Scientist: A methionine in one of the target's helices meets several antibody loops at once. The target is an SCP2 domain-containing protein from the Bacteroidota/Chlorobiota group, and the binder is an antibody Fv, numbered sequentially along each chain.

The target sequence is: MNLNEIKESITKISEKSNKKFNSKLKFIFDDGVIFIDDTKDKIDINNNDCKAECSIKISNDNFHKLIKKELNVSLALINGDIIIEGDMSIAIKIAELFE

The starting design is: VH: QVQLVQSGAEVKKPGSSVKVSCKASGGFFKSYAFGWVRQAPGQGLEWVGSVLVWISFTNYARKFQGRVTITADKSSNIAYMELTSLRFEDTAVYYCARDRPEEVRIAGGRYPITLAVWGQGTTVTVSS VL: QSALTQPPSASGSPGQSVTISCTGTYNDIGGYNYVSWYQQHAGKVPKLMIFEDSKRPSGVPDRFSGSKSGNTASLTVSGLQAEDEADYYCSSSGGLIKPQVFGGGTKLTVL

Modelled complex:
Amino acid sequence: MNLNEIKESITKISEKSNKKFNSKLKFIFDDGVIFIDDTKDKIDINNNDCKAECSIKISNDNFHKLIKKELNVSLALINGDIIIEGDMSIAIKIAELFE
Amino acid sequence: QVQLVQSGAEVKKPGSSVKVSCKASGGFFKSYAFGWVRQAPGQGLEWVGSVLVWISFTNYARKFQGRVTITADKSSNIAYMELTSLRFEDTAVYYCARDRPEEVRIAGGRYPITLAVWGQGTTVTVSS
Amino acid sequence: QSALTQPPSASGSPGQSVTISCTGTYNDIGGYNYVSWYQQHAGKVPKLMIFEDSKRPSGVPDRFSGSKSGNTASLTVSGLQAEDEADYYCSSSGGLIKPQVFGGGTKLTVL
Repeated sequence: MNLNEIKESITKISEKSNKKFNSKLKFIFDDGVIFIDDTKDKIDINNNDCKAECSIKISNDNFHKLIKKELNVSLALINGDIIIEGDMSIAIKIAELFE
Repeated sequence: QVQLVQSGAEVKKPGSSVKVSCKASGGFFKSYAFGWVRQAPGQGLEWVGSVLVWISFTNYARKFQGRVTITADKSSNIAYMELTSLRFEDTAVYYCARDRPEEVRIAGGRYPITLAVWGQGTTVTVSS
Repeated sequence: QSALTQPPSASGSPGQSVTISCTGTYNDIGGYNYVSWYQQHAGKVPKLMIFEDSKRPSGVPDRFSGSKSGNTASLTVSGLQAEDEADYYCSSSGGLIKPQVFGGGTKLTVL
């Protein structure tokens, strides 16, 4: 899954949900960044490497498994396949959004 | 700010068990990591174990392995520590404490738990 | 038992600096573990003073500083004040599966 396909997938998931997390979140992938700003009326999803309250580092392949519900999040945290830095509540809210 | 309120003092007989509660008021309970630390009279701090609430991941000090169970009830926002087969040497103040969830780093299986917010402590006395 | 070694006591006069050492193994301090420092006044609950080796939580005066070199962490209290008289504990934490450990504690006396 390339960065453009990932960005489209995140955009579709956000459009299906009425839930706001009212924060800035950054995904760090093998080939770039997806920055999500949900602090305003319209969610902004772009590729700019901006500062966020929560950063999630994950490989493109593991992100694909995550959205397919094929990734065990607990094991991924233990094994280092998912790296979280910053506000844990944002990470949990985003994980719940993908369910 | 989130407060941690622990259950009251307990007097127990050797061989029995105790379950200490730690209620977190406010905040997002699922995001918390709790540590349990005890202090025997006149002694230093001793780590008992921890729980990362979101994934229900527990870790216990080797000396308590098999006698301690740490849990978190997401519906009531209460963390628990249960210690079984009590001995006289288990007489201590038992603290719950939590990390600050807004500043975590979980990387490569590493999550350095920093005990930023402490409960008032629960005195457990083991006496015959 | 404590896996981290601290001196049992330390002392200084008001306005002086005191450094409290915390020595462990490579696996406890020198490797990927982070060191924290806790202050405990008599009869009170512990308070976080330093985390991630050298960071201060909001509200902790900058006269408290932490450092780490090799397998030894240090807490330095500069400009000693009477209210700094307390017990000080180091702790190391490294991961989800690694135990957290405490030092034996140091009683700091302000002369």

Colleague: That methionine is M88, and all three heavy-chain CDR loops touch it. The structures and binding effects we discuss all come from computation, and none is measured.

Scientist: The first trial is heavy-chain V104A. Is that variant a weaker or stronger partner for the target?

Colleague: Apparently neither, by prediction. In CDR-H3, alanine keeps valine's backbone hydrogen bond to target G86 and still rests against target M88, so valine's extra methyl groups seem dispensable. The starting design stays.

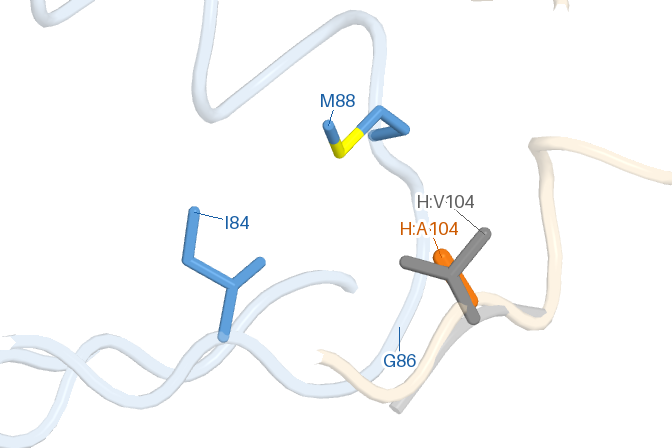
Heavy-chain V104A, with the old side chain gray, the new one orange, and target I84, G86 and M88 blue. Only one of the repeated predictions is pictured each time, with dashes for its possible hydrogen bonds; the text counts only contacts that most of the models share.

Scientist: Does heavy-chain F57H+E103N show enhanced affinity over the starting design?

Colleague: Yes, predicted affinity is enhanced, and both mutations carry forward. In CDR-H2, the more polar histidine lies against target I78 as phenylalanine does. In CDR-H3, position 103 loses its negative charge and still only grazes target G86. These contacts don't explain the gain, and neither mutation can take the credit alone.

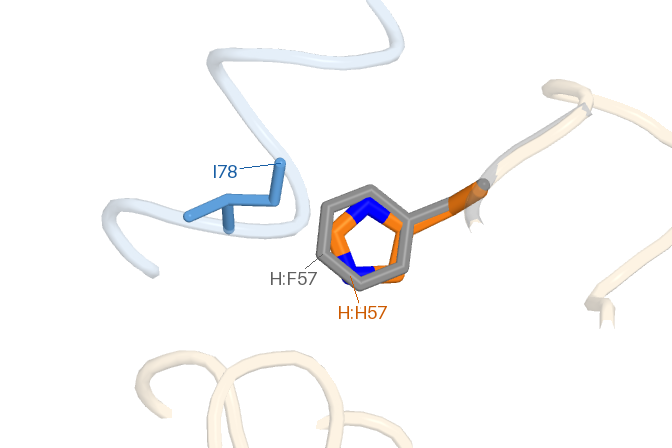
Heavy-chain F57H beside target I78.

Scientist: Up, down or flat: binding after heavy-chain I55S?

Colleague: Down, in the prediction. This CDR-H2 isoleucine sits against target S74 and L77, while serine only brushes S74. Neighbouring heavy-chain W54 also loses target I84 and A95, although contacts form elsewhere. A small polar residue probably covers this helical patch too poorly.

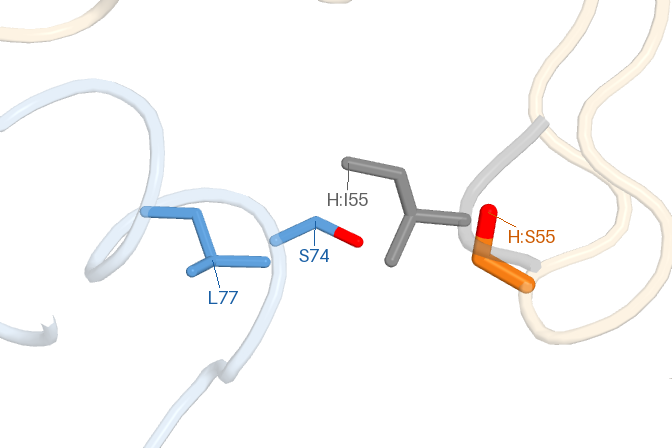
Heavy-chain I55S with target S74 and L77.

Scientist: Could you check whether heavy-chain L52F+W54F gives the target a stronger partner than the best design so far?

Colleague: No, a weaker one is predicted. The CDR-H2 tryptophan spans target V73, L77, I84, M88, I92 and A95, whereas phenylalanine keeps only M88, I92 and A95. Position 52 loses its faint touch on target M88. The smaller ring at 54 plausibly leaves hydrophobic surface uncovered, but either mutation could contribute.

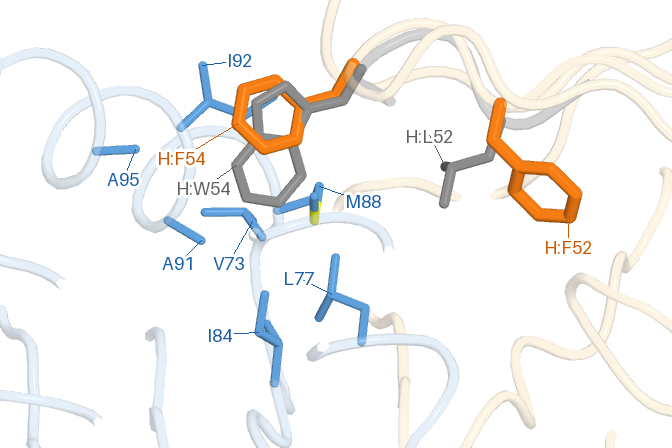
Heavy-chain L52F+W54F with target V73, L77, I84, M88, I92 and A95.

Scientist: Is the heavy-chain K30Y variant a weaker or stronger partner?

Colleague: Weaker, it appears from the model. Both side chains reach target I92 from CDR-H1, but only lysine forms a salt bridge with target E96. Tyrosine is uncharged, so losing that pairing is the likely cost.

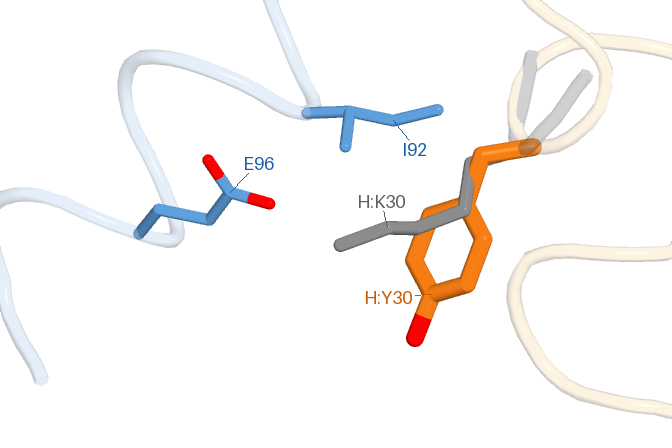
Heavy-chain K30Y with target I92 and E96.

Scientist: Does heavy-chain G108Q+G109R enhance affinity over the best design so far?

Colleague: No, computed affinity is diminished. Position 108 only skims the target either way, but 109 loses its backbone hydrogen bonds to target L77 and I78. Earlier in CDR-H3, heavy-chain P101 and E102 lose theirs to target M88 and D87. Glycine allows backbone shapes that other residues resist, so replacing the pair may distort the loop.

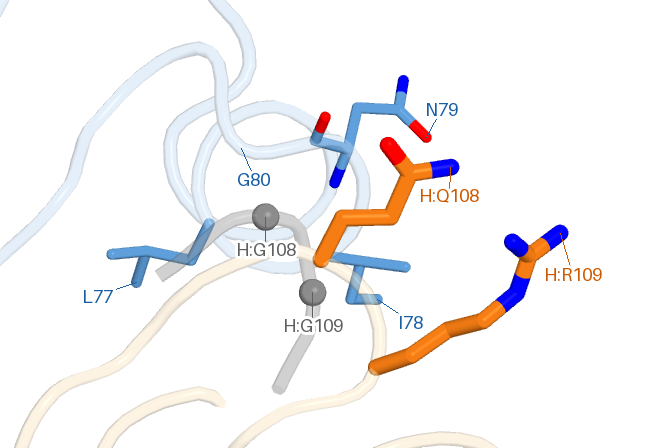
Heavy-chain G108Q+G109R with target L77, I78, N79 and G80.

Scientist: Is binding up, down or flat after light-chain L96R?

Colleague: Up, as modelled, so it joins heavy-chain F57H+E103N in the best design so far. The CDR-L3 leucine rests on target I78, while arginine has no lasting target contact. Heavy-chain I55 now reaches target I78, but heavy-chain I106 leaves target L77, and heavy-chain G109 loses its backbone bonds to target L77 and I78. The contacts offer no clear reason for the gain.

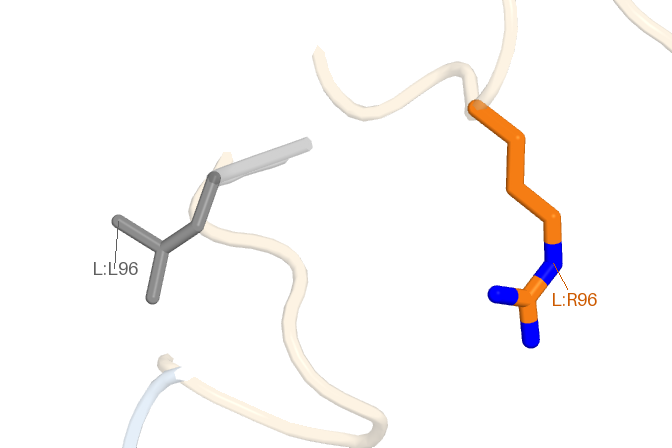
Light-chain L96R, with the old binder laid onto the new pose and no target residue near enough to draw.

Scientist: Could you check whether heavy-chain W54L makes a stronger partner than that design?

Colleague: No, a far weaker one is expected. The variant has no reliable placement on the target, so its contacts can't be described. Leucine is hydrophobic too, but presumably too small to replace tryptophan's broad ring across the patch around target L77, M88 and I92. Here the loss traces to position 54 alone.

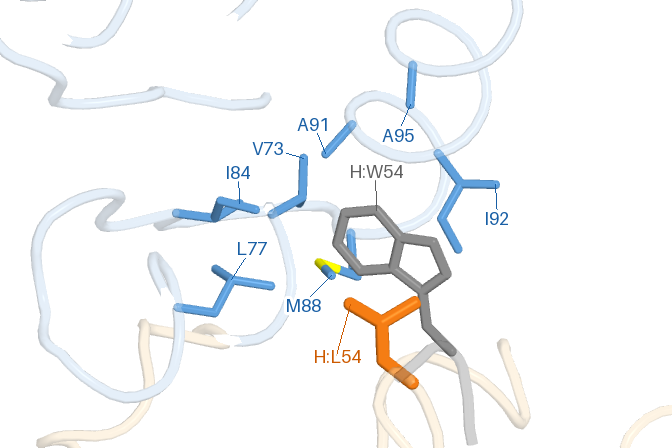
Heavy-chain W54L with target V73, L77, I84, M88, I92 and A95.

Scientist: Is heavy-chain N103L a weaker or stronger partner?

Colleague: Apparently neither, as computed, so asparagine stays. Leucine just grazes target G86, as asparagine does. A more hydrophobic side chain seems to find little to bury against here.

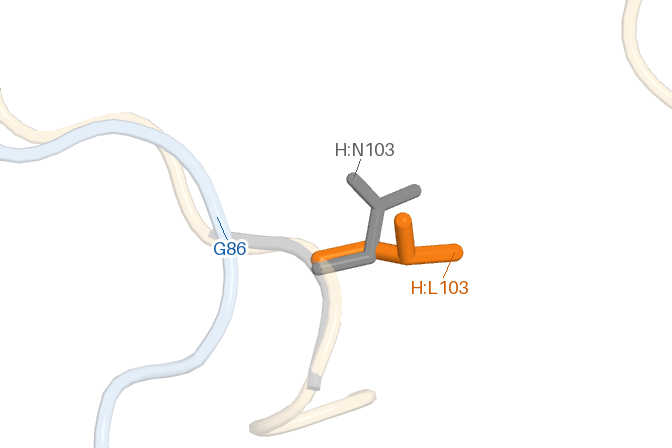
Heavy-chain N103L beside target G86.

Scientist: Does heavy-chain W54L+G108P show enhanced affinity over the best design so far?

Colleague: No, predicted affinity is greatly diminished. Beforehand, the tryptophan covers the hydrophobic patch and the glycine brushes target G80; afterwards, the complex is too uncertain to read. W54L alone already causes a large drop, so we learn only that proline fails to rescue it.

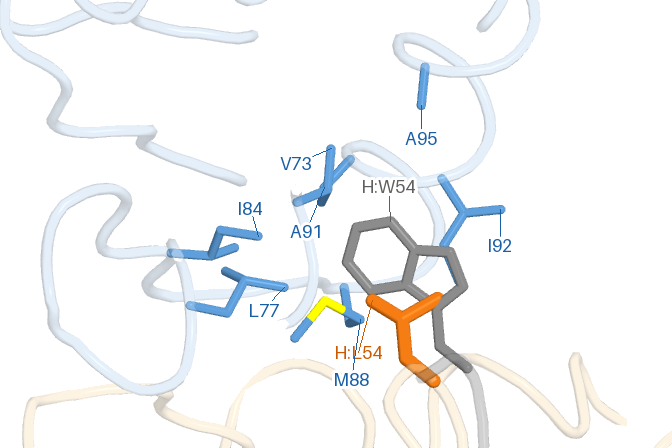
Heavy-chain W54L amid target V73, L77, I84, M88, I92 and A95.

Scientist: And binding after heavy-chain N103Y: up, down or flat?

Colleague: Flat, the prediction says. Where asparagine hardly meets the target, tyrosine lies against target E85 and G86 and hydrogen-bonds to E85. CDR-H3 also regains contact with target L77 and I78. Added contacts need not improve a design, and the mutation is not kept.

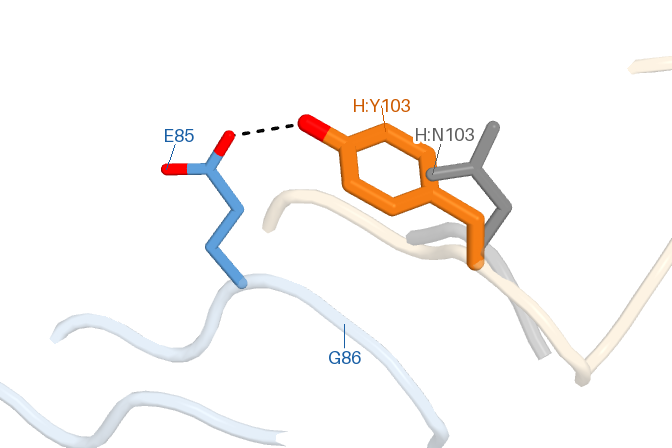
Heavy-chain N103Y with target E85 and G86.

Scientist: Can you check whether heavy-chain F28Y+E102S gives the target a stronger partner?

Colleague: No, the model gives a weaker one. In CDR-H1, tyrosine keeps phenylalanine's contacts with target S89 and I92. In CDR-H3, serine loses glutamate's backbone hydrogen bond to target D87. Heavy-chain L52 and I55 lose target M88 and I78 respectively, while CDR-H3 regains target L77 and I78. A shifted backbone at 102 may be responsible, but the mutations aren't separated.

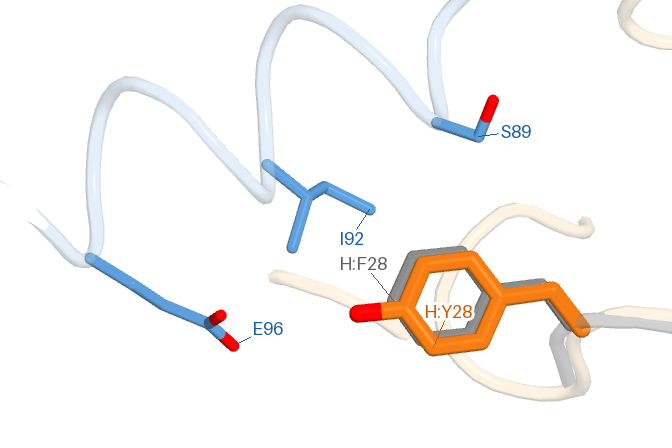
Heavy-chain F28Y with target S89, I92 and E96.

Scientist: Is heavy-chain I106W+G109I a weaker or stronger partner?

Colleague: Far weaker, it appears from the prediction. Tryptophan keeps isoleucine's backbone bond to target I84 and contact with target M88, and adds packing against target L77 and I84. Position 109 remains in only faint contact. Despite new contacts elsewhere, heavy-chain P101 and E102 lose their backbone bonds to target M88 and D87. The added bulk may push that stretch of CDR-H3 out of place.

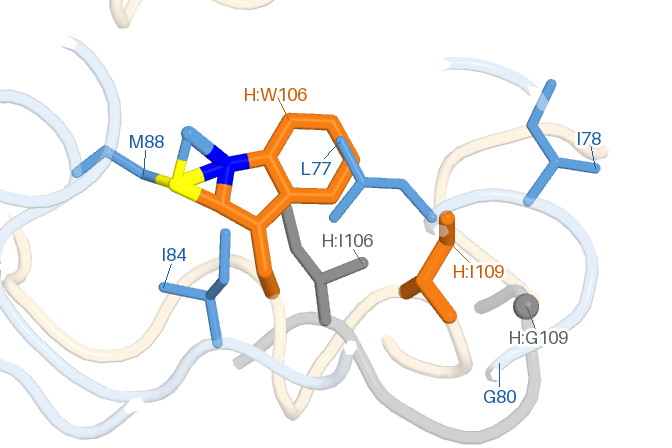
Heavy-chain I106W+G109I with target L77, I78, G80, I84 and M88.

Scientist: Does heavy-chain K30F+G108Q enhance affinity over the best design so far?

Colleague: No, modelled affinity is sharply diminished, and no dependable arrangement of the complex emerges. Phenylalanine cannot make lysine's salt bridge to target E96, and glutamine may restrict the loop where glycine skims target G80. Both ideas fit earlier trials, but each mutation's share is unknown.

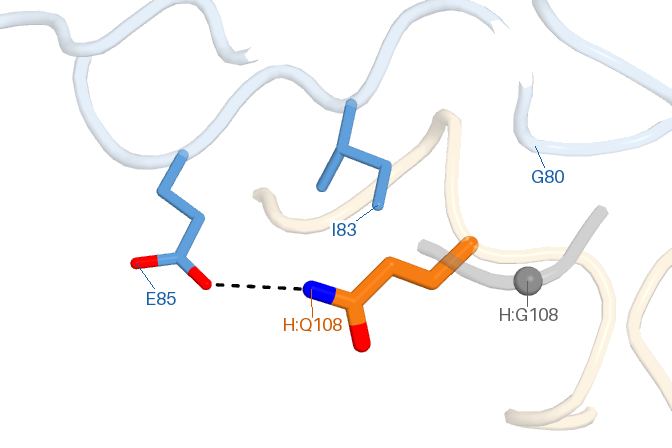
Heavy-chain G108Q with target G80, I83 and E85.

Scientist: Up, down or flat: binding after heavy-chain F28W?

Colleague: Flat, as computed, so phenylalanine stays. Tryptophan keeps target S89 and I92 and extends to target K93. CDR-H3 regains target L77 and I78, while heavy-chain I55 lets go of I78. This helix face seems to accept a larger ring without rewarding it.

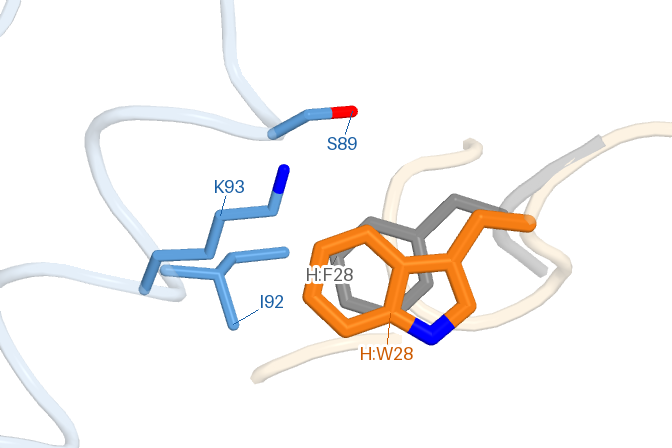
Heavy-chain F28W with target S89, I92 and K93.

Scientist: Could you check whether heavy-chain I55N+I106Y makes a stronger partner than the best design so far?

Colleague: No, a much weaker one is predicted, with no trustworthy view of its contacts. Beforehand, heavy-chain I55 covers target S74, L77 and I78, and heavy-chain I106 meets target M88 and bonds to the backbone of target I84. Polarity at 55 and bulk at 106 both echo earlier setbacks, and either could matter.

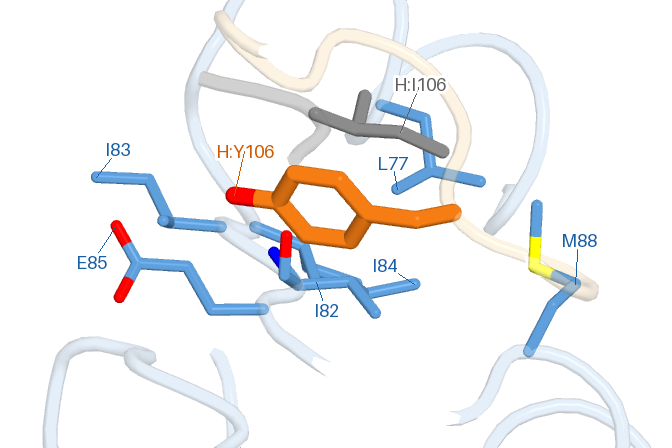
Heavy-chain I106Y, laid onto the earlier design's pose, with target L77, I82, I83, I84, E85 and M88.

Scientist: Which design is best overall?

Colleague: The one carrying heavy-chain F57H+E103N and light-chain L96R. It is predicted to bind far better than the start, with a confidently modelled interface.

Its sequence is: VH: QVQLVQSGAEVKKPGSSVKVSCKASGGFFKSYAFGWVRQAPGQGLEWVGSVLVWISHTNYARKFQGRVTITADKSSNIAYMELTSLRFEDTAVYYCARDRPENVRIAGGRYPITLAVWGQGTTVTVSS VL: QSALTQPPSASGSPGQSVTISCTGTYNDIGGYNYVSWYQQHAGKVPKLMIFEDSKRPSGVPDRFSGSKSGNTASLTVSGLQAEDEADYYCSSSGGRIKPQVFGGGTKLTVL

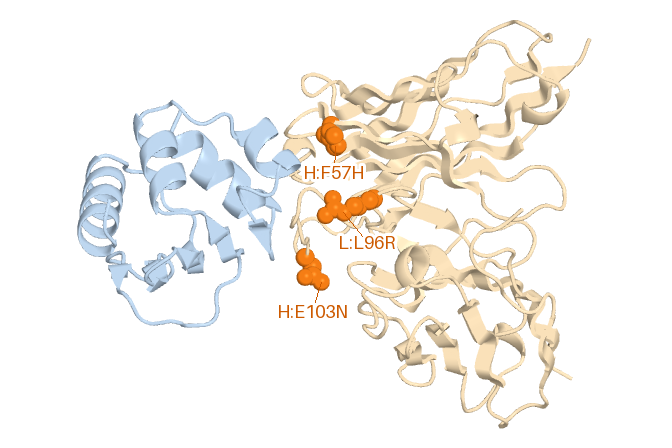
The whole final complex, with the target pale blue, the binder pale orange, and side chains that differ from the start as orange spheres.

Scientist: So what does this target want from a binder?

Colleague: The predictions favor broad hydrophobic cover around target L77, M88 and I92, supplied by tryptophan at heavy-chain 54 and isoleucine at 55. They also favor a positive charge at heavy-chain 30, opposite target E96. Heavy-chain 28 accepts phenylalanine or tryptophan against target S89 and I92.

CDR-H3 holds on largely through its backbone, with heavy-chain P101, E102, V104 and I106 bonding to target M88, D87, G86 and I84 respectively. Every variant seen to lose the bond to target D87 fares worse, though each carries paired mutations. Heavy-chain 104 tolerates alanine, and 103 does about equally well with asparagine, leucine or tyrosine.

The predictions also favor heavy-chain H57 and N103 together, and light-chain R96, for reasons the contacts leave open. They argue against shrinking heavy-chain W54, putting a small polar residue at 55, or trading the lysine at 30 for an aromatic ring. More tentatively, since the evidence comes from pairs, they argue against large rings at heavy-chain 106 and against replacing the glycines at 108 and 109.